# Fitting a helical minibinder to a CheW-like domain

A surface that mixes greasy side chains with charged ones asks two things of a binder at once. The hydrocarbon needs a close-fitting cover, while any polar group that loses its water needs a new partner. The site here, on a CheW-like domain-containing protein from Marinilactibacillus, poses this problem with strands and loops that set valines and isoleucines beside a histidine and several carboxylates.

The target sequence: MDKHILFRVGNQIFAIPISSTDRVVHIENLTIIPDMSSYIIGVEDIEGTITPLIDLAERFFAEKITDLNKADTIIVHWKEEKIGLTVNEVLSVETYYENQISDKEGTEKADGIPTSYISAFVQTDDGIVPILDPHLLFNAEQAKELRALLEIEQIQN

The starting minibinder, 66 residues long: MMTREERQRLIEEMLRAYIEFKRMVESGASREALEEAAREAYRYFFEKYGPRSARFLVRLHRKLLE

Structure prediction before any mutation:
């Protein structure tokens, strides 16, 4: 039903529903925050909102994106806030039908991709593509880390 | 105020315009072709979604040319 953004993280293709996104940006004025988890690139002011940016290549594969100038950042809705998911490249916008989408509960773990981040899989002509849910990307402790960063910025405002 | 459906359509259209422009750059399109494509996209988004959306697309396009 909802259209999806296809993007590449490392050598793997993923999808995310457009309904989960706010916009796509490039990193322009990164502020590095010390002593955060390795997948937190830093923060950037996006139209007046200080937005944490997440390196999905580091998050998924422990291998940081090497050229942030060529990377795309997908701004997503997360717990009534916004965070940025930085990926190697945004590839396309696709429409998927319900008969192409399978819930992850009926799917065994495939090819070493952690199913904990995946809400569903979609069958395409080019293979099976995992669909991410931003709310599944972080456990409770990691989510506290992100909320603390977001709350510090709100207090300063 | 933009409805939820209108905002999703804006995101989709802007992303398609961004991806199309990126492909033109990667394929070696002339500066003239890139400038015309950027002007047409700016006009479209300005008219349909307003100046803020159009200026945002300009920033995305400019970054691709760096």
């Amino acid at each position: 039903m909802d259209k999806h953004i296809l993007f590449r993280v490392g050598n793997q293709i993923f999808a995310i529903p457009i309904s989960s996104t706010d916009r796509v940006v490039h990193i322009e004025n990164l502020t590095i925050i010390p002593d955060m988890s390795s997948y937190i690139i830093g923060v950037e002011d996006i139209e007046g909102t200080i937005t944490p940016l997440i390196d999905l290549a580091e998050r998924f594969f422990a291998e940081k994106i090497t050229d942030l100038n060529k990377a795309d950042t997908i701004i997503v809705h997360w717990k009534e806030e916004k965070i940025g998911l930085t990926v190697n490249e945004v590839l396309s916008v696709e429409t998927y039908y319900e008969n192409q989408i399978s819930d992850k509960e009926g799917t065994e773990k495939a090819d070493g991709i952690p199913t904990s981040y995946i809400s569903a899989f979609v069958q395409t002509d080019d293979g099976i593509v995992p669909i991410l849910d931003p709310h599944l990307l972080f456990n409770a402790e990691q989510a506290k880390e992100l909320r603390a960063l977001l709350e510090i910025e709100q207090i300063q405002n | 105020m933009m409805t939820r459906e209108e905002r999703q359509r804006l995101i989709e259209e802007m992303l398609r315009a961004y991806i199309e422009f990126k492909r033109m750059v990667e394929s070696g399109a002339s500066r003239e072709a890139l400038e015309e494509a950027a002007r047409e996209a700016y006009r479209y988004f300005f008219e349909k979604y307003g100046p803020r959306s159009a200026r945002f697309l300009v920033r995305l396009h400019r970054k691709l040319l760096e």

All the structures and binding effects described here are computed, and none has been measured. Each step applies one or more edits to the best binder so far, called the parent, and is judged against it.

## Helix 3 and the middle of helix 1

With K63L, engagement with the target likely fades sharply. In the parent, Lys63 on helix 3 rests against the target's His26. The leucine variant cannot be placed on the target with confidence, so there are no new contacts to explain the loss.

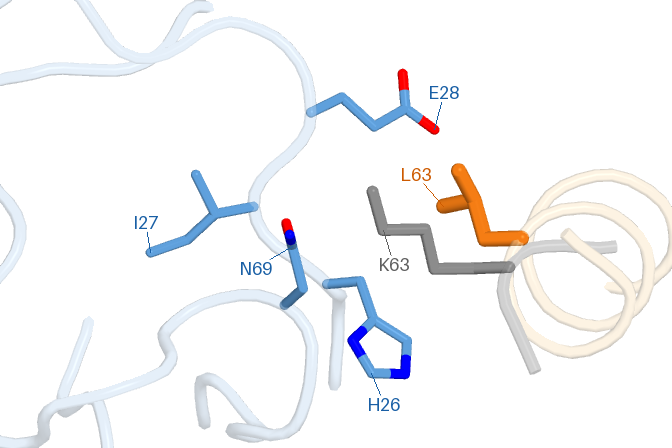
K63L beside target His26, Ile27, Glu28 and Asn69, with the old side chain in gray, the new one in orange and target residues in blue. Here and below, any dashes link polar atoms that lie close in one sampled model; the text goes by what most predictions agree on, which may be fewer bonds.

With L15A, affinity will probably increase. Leu15, on the binder's helix 1, lies against target Ile5, Val24 and Val93, whereas alanine only grazes the valines. Less bulk may let the helix settle better: binder Tyr18 now reaches target Val24, and helix 3 gains contacts with target Glu28 and Glu47, though helix 1 gives up some others. This variant becomes the parent.

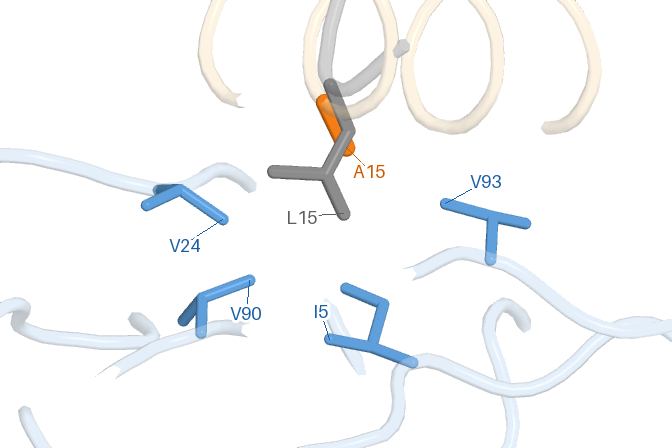
L15A among target Ile5, Val24, Val90 and Val93.

A15M is predicted to be strongly affinity-lowering. Methionine meets target Ile5, Val24 and Val90, a hydrophobic patch that alanine only skims, but the contacts from binder Tyr18 to target Val24 and from binder Lys63 to target Glu28 disappear. Like leucine, it may prop the binder away from a better fit. Ala15 stays.

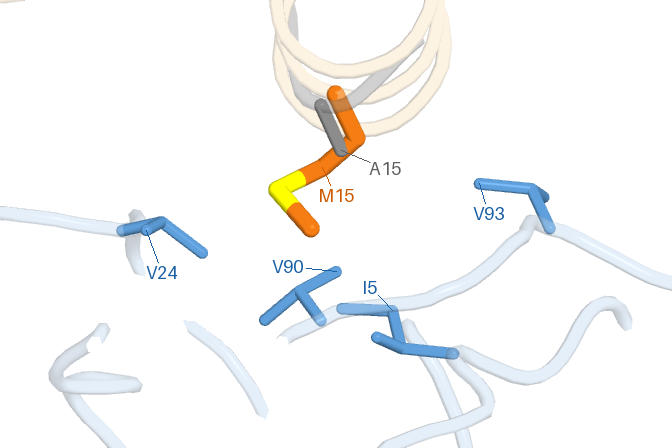
A15M among target Ile5, Val24, Val90 and Val93.

## The acidic patch at target Asp72 and Glu89

If K22N and E26R go in together, the parent is expected to be outperformed. Binder Lys22 forms a salt bridge with target Asp72, and the shorter asparagine instead hydrogen-bonds to both Asp72 and His26. Binder Glu26 sits near a like charge, target Glu89, which arginine turns into a salt-bridge partner. Both changes make chemical sense, but this step cannot divide the credit. Both are carried forward.

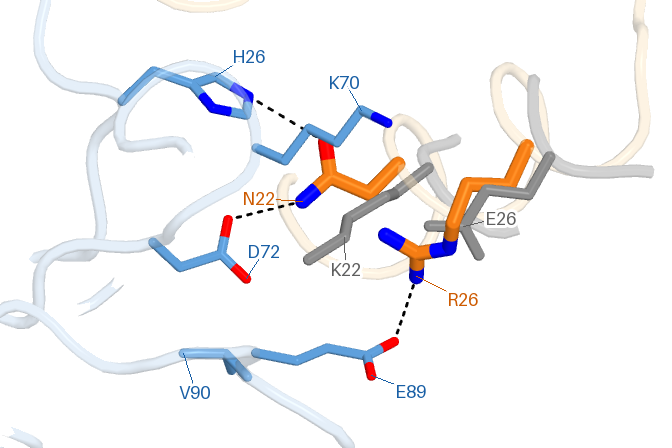
K22N and E26R with target His26, Lys70, Asp72, Glu89 and Val90.

## Around target His26

K63L, tried on this new parent, is likely a major setback. Binder Lys63 now lies along target His26 while hydrogen-bonding to the target's Asn69 and Ile27 backbone. Leucine's side chain cannot donate such bonds, and once again no reliable complex emerges.

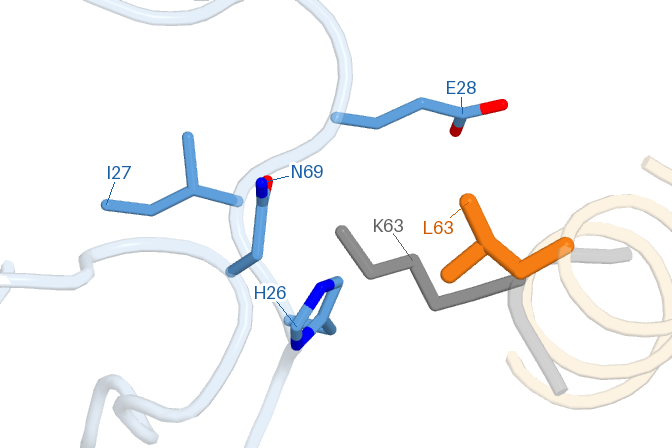
K63L near target His26, Ile27, Glu28 and Asn69.

The K63Q variant's hold on the target likely weakens a great deal. Glutamine keeps the contact with target His26 but loses the hydrogen bonds to Ile27 and Asn69. Together with the leucine results, this suggests that the position depends on lysine's reach and charged tip, so Lys63 remains.

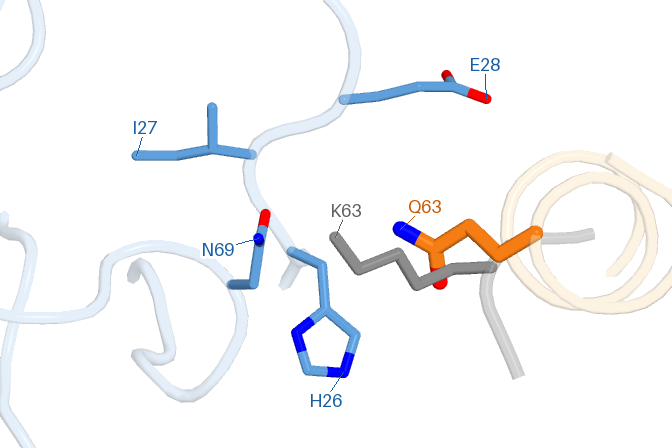
K63Q near target His26, Ile27, Glu28 and Asn69.

After Y18Q, affinity will probably fall steeply. Binder Tyr18 spreads across target Val24, Val25, His26 and Asp72, hydrogen-bonding to His26, Asp72 and the Val25 backbone. Glutamine retains only the Val24 contact and the bond to Asp72. A flexible amide seems a poor substitute for a broad, rigid ring with a polar tip.

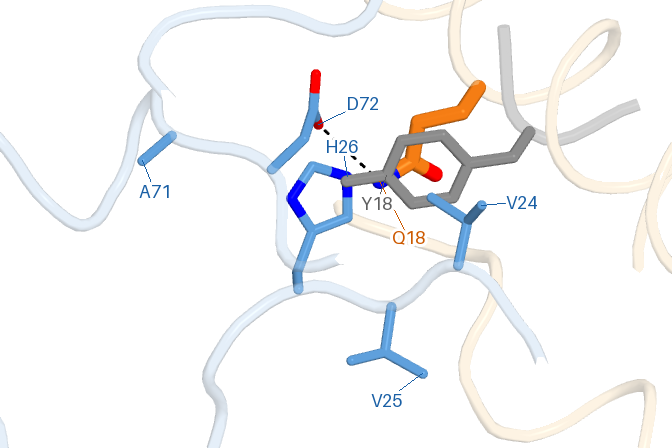
Y18Q against target Val24, Val25, His26, Ala71 and Asp72.

The pair I11V and Y18Q is modelled as strongly affinity-lowering. At binder position 11, valine touches the same target residues as isoleucine: Ile18, Thr21 and Asp22. Binder Gln18 meets target Val24 and bonds to His26, but lacks tyrosine's hold on Val25 and Asp72. Since Y18Q fares badly alone, it could account for the result, leaving valine's effect unknown.

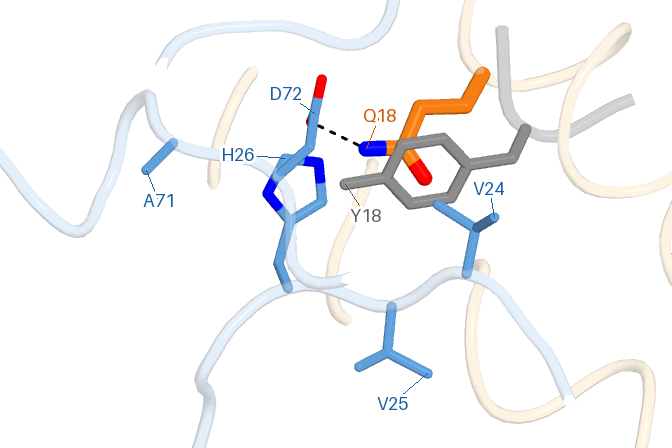
The Y18Q edit of the pair, with target Val24, Val25, His26 and Asp72.

If N22Y goes ahead, the parent is predicted to remain by far the better binder. Its Asn22 hydrogen-bonds to target His26 and Asp72, one helical turn from binder Tyr18. Another large ring may crowd this polar spot, although the variant's placement is too uncertain to show it.

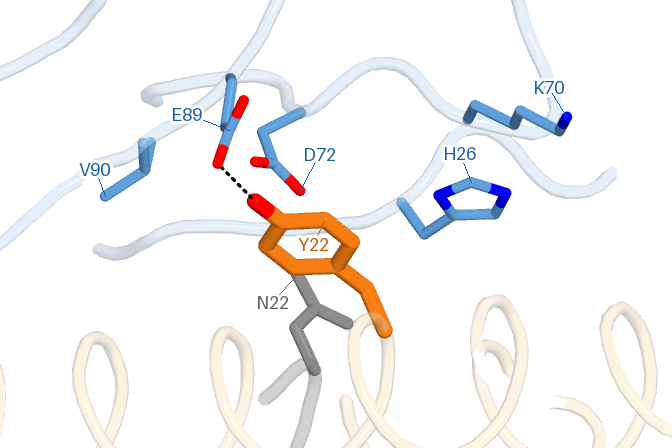
N22Y with target His26, Lys70, Asp72, Glu89 and Val90.

## Along helix 1 and across to helix 3

R16F is likely a large step backward. Binder Arg16 leans on target Val93, which might seem a natural partner for phenylalanine, yet the variant finds no convincing position on the target. The contacts do not explain why.

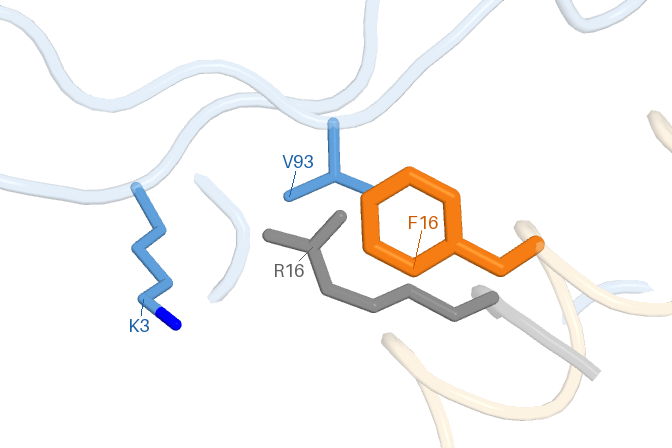
R16F beside target Lys3 and Val93.

The I11L variant's engagement likely drops sharply. Binder Ile11 nestles against target Ile18, Thr21 and Asp22, while the leucine version yields no trustworthy bound structure. The two side chains are alike in size and greasiness but branch at different carbons, so shape is the plausible cause.

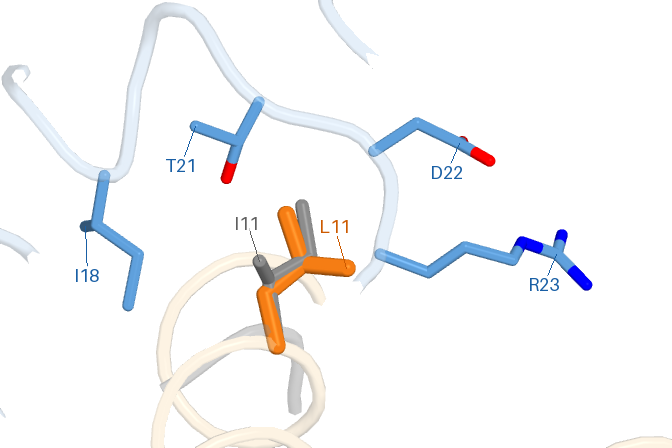
I11L with target Ile18, Thr21, Asp22 and Arg23.

With I11R and R59I together, affinity will probably decrease greatly. Binder Arg11 still touches target Ile18 and bonds to the Thr21 backbone, but loses isoleucine's contact with Asp22. On helix 3, the parent's Arg59 forms salt bridges with target Glu28 and Glu44 and a hydrogen bond to the His26 backbone, whereas isoleucine makes no lasting contact. Either edit could be costly, and neither is kept.

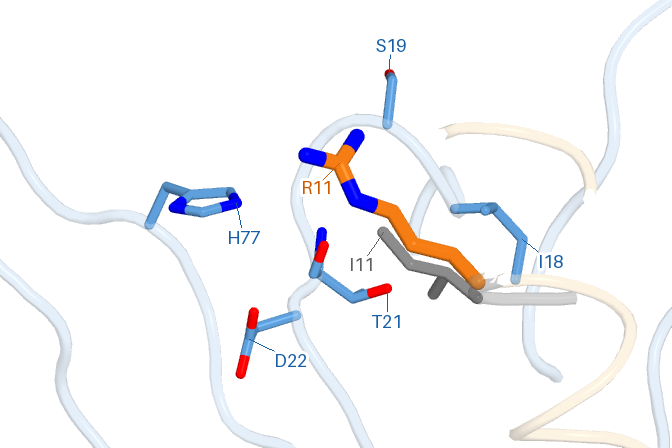
I11R with target Ile18, Ser19, Thr21, Asp22 and His77.

The variant carrying E12R and L60E is computed to be strongly affinity-lowering. In the parent, Glu12 pairs with target Lys3, and Leu60 just brushes target His26. The new complex cannot be modelled reliably. Arginine would face a positive lysine, and glutamate would add negative charge near an acidic loop, so repulsion at either place is possible.

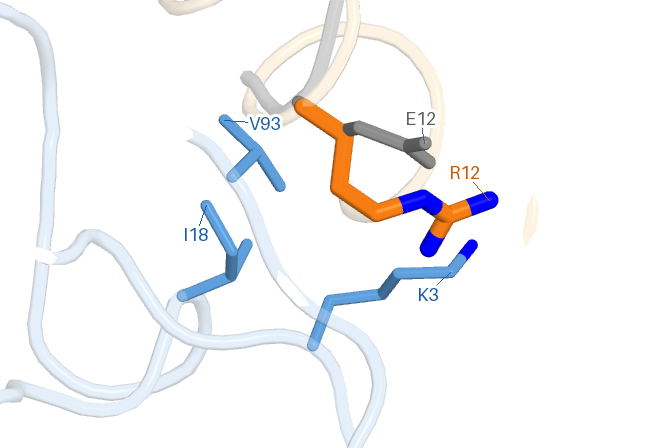
E12R near target Lys3, Ile18 and Val93, with the variant laid onto the earlier design's pose.

If N22L and R26A are both made, the parent is expected to bind much better than the variant. Its Asn22 bonds to target His26 and Asp72, and its Arg26 pairs with target Glu89. No dependable arrangement is found for the variant. Hydrocarbon side chains would presumably leave those polar groups unpartnered, though the two effects cannot be separated.

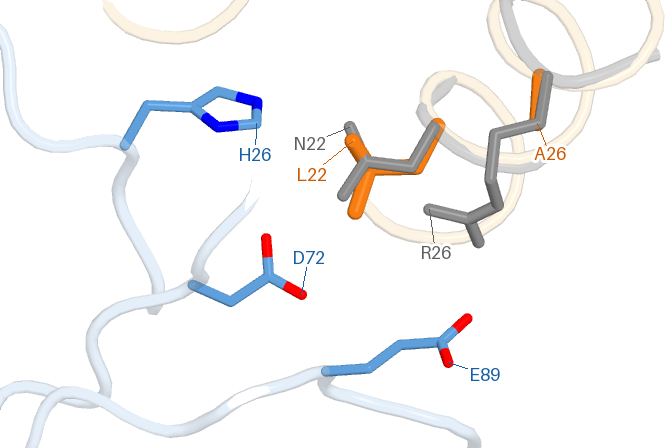
N22L and R26A near target His26, Asp72 and Glu89, with the variant overlaid on the earlier design's pose.

## Where both helices meet the target's histidine

L64F is likely an improvement. Binder Leu64 hardly reaches target His26, while phenylalanine sits against it, plausibly because a flat ring offers the histidine more surface. Elsewhere, binder Arg26 gains a salt bridge to target Asp72, and binder Lys63 bonds to the backbone of target Asn69. Phe64 joins the parent.

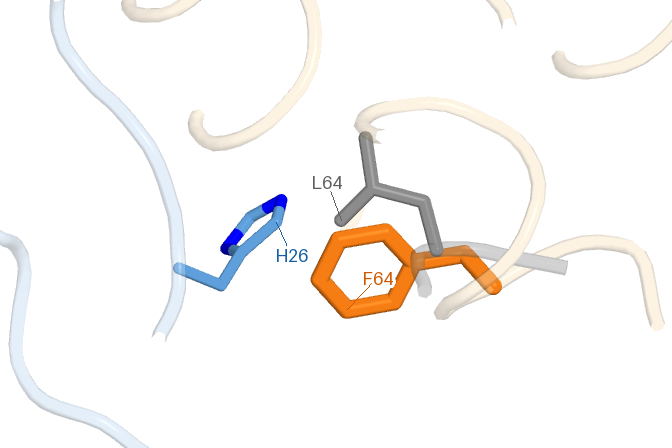
L64F beside target His26.

On this parent, Y18Q likely weakens engagement severely. Glutamine touches target Val24 and bonds to His26, but gives up tyrosine's contacts with Val25 and Asp72. The bridge from binder Arg26 to target Asp72 goes too. The new ring on helix 3 apparently cannot make up for losing the one on helix 1.

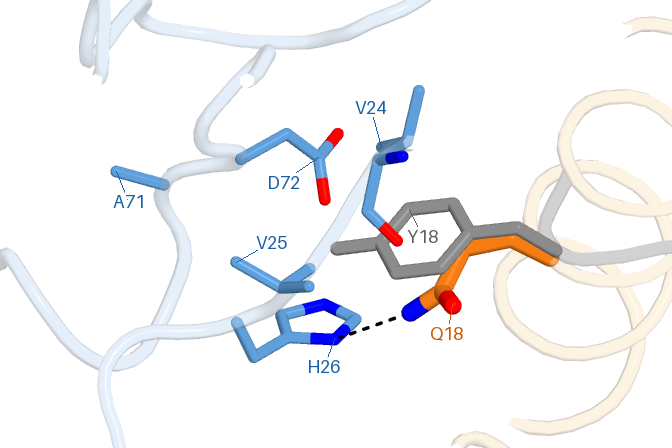
Y18Q with target Val24, Val25, His26, Ala71 and Asp72.

With N22K, which restores the starting residue, affinity will probably decline steeply. Lysine replaces asparagine's hydrogen bond to target Asp72 with a salt bridge and also reaches the Val90 backbone. However, binder Tyr18 loses its bond to target Val25, and binder Ile11 and Met14 part from target Thr21 and Arg23, respectively. The longer side chain may shift the whole helix. This reversal isolates Asn22 as valuable, at least alongside binder Arg26 and Phe64.

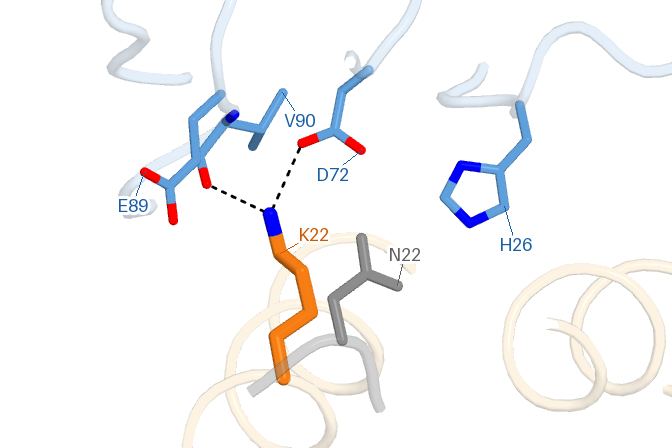
N22K with target His26, Asp72, Glu89 and Val90.

## Helix 3 and the loop at target Glu28

Q8F combined with R59K is predicted to lower affinity substantially. Binder Gln8 touches target Ser19, and phenylalanine extends that contact to Ile18. Binder Lys59 only grazes target Glu28, whereas arginine bridges Glu28 and Glu44, bonds to the His26 backbone and lies on Val25. Arginine's forked tip can serve several partners at once, which may explain the loss, but Q8F could contribute too.

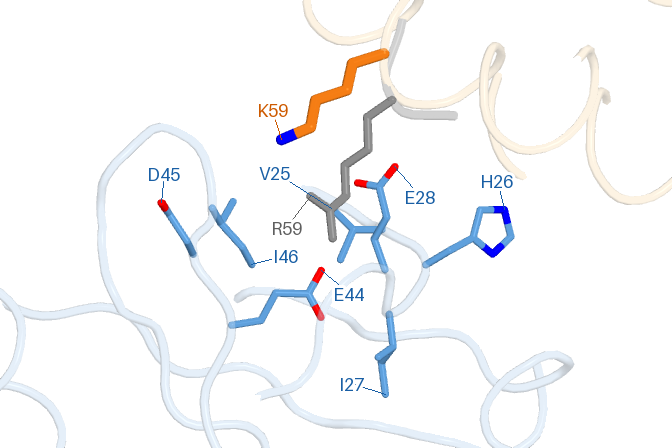
R59K with target Val25, His26, Glu28, Glu44 and their neighbours.

If L60A goes ahead, the parent is expected to stay the better binder. Its Leu60 makes only glancing contact with target His26, as alanine does with His26 and Glu28. Nearby contacts are reshuffled: binder Arg59 leaves target Val25, and target Glu47 swaps binder Arg55 for Arg52. Leucine may help position helix 3, since its direct contacts explain little.

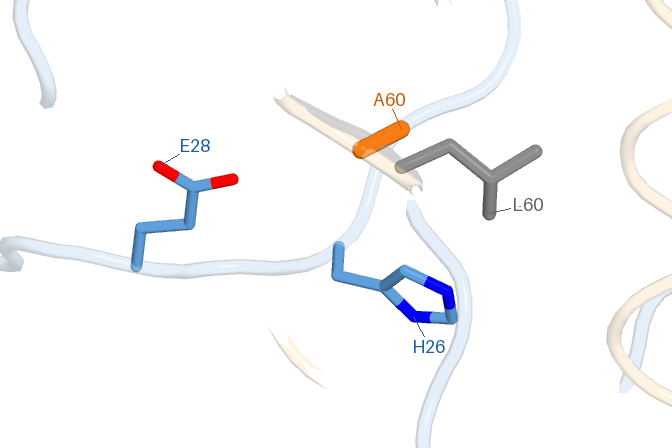
L60A near target His26 and Glu28.

## The whole interface

The best design overall carries L15A, K22N, E26R and L64F. It is predicted to bind far better than the starting design, and its interface is modelled with confidence.

Its sequence: MMTREERQRLIEEMARAYIEFNRMVRSGASREALEEAAREAYRYFFEKYGPRSARFLVRLHRKFLE

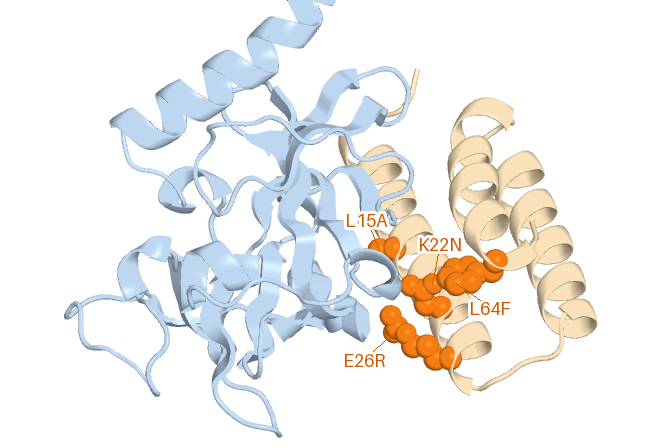
The final complex, with the target in pale blue, the binder in pale orange and side chains that differ from the start as orange spheres.

The predictions favor a binder that gathers around the target's His26 and gives the nearby carboxylates suitable partners. On helix 1, Tyr18 is central, supplying both a broad ring and hydrogen bonds. Binder position 22 does best with a short polar amide facing target Asp72, accompanied by a positive Arg26 that reaches target Asp72 and Glu89. Toward the target's hydrophobic residues, fit appears to count for more than bulk: the binder fares best with a small alanine at 15 and with isoleucine at 11. Its Arg16 is also worth keeping.

On helix 3, the predictions favor a long, charged lysine at 63, an aromatic ring at 64 and leucine over alanine at 60. Binder Arg59 looks well matched to target Glu28 and Glu44, as does binder Glu12 on helix 1 to target Lys3, although neither is edited alone.

The changes to avoid, by these predictions, are added bulk at binder position 15, long or large side chains at 22, glutamine in place of the ring at 18, and hydrocarbon in place of side chains that partner the target's polar groups. Even an edit that adds contacts of its own can be disfavored when the rest of the binder loses its fit.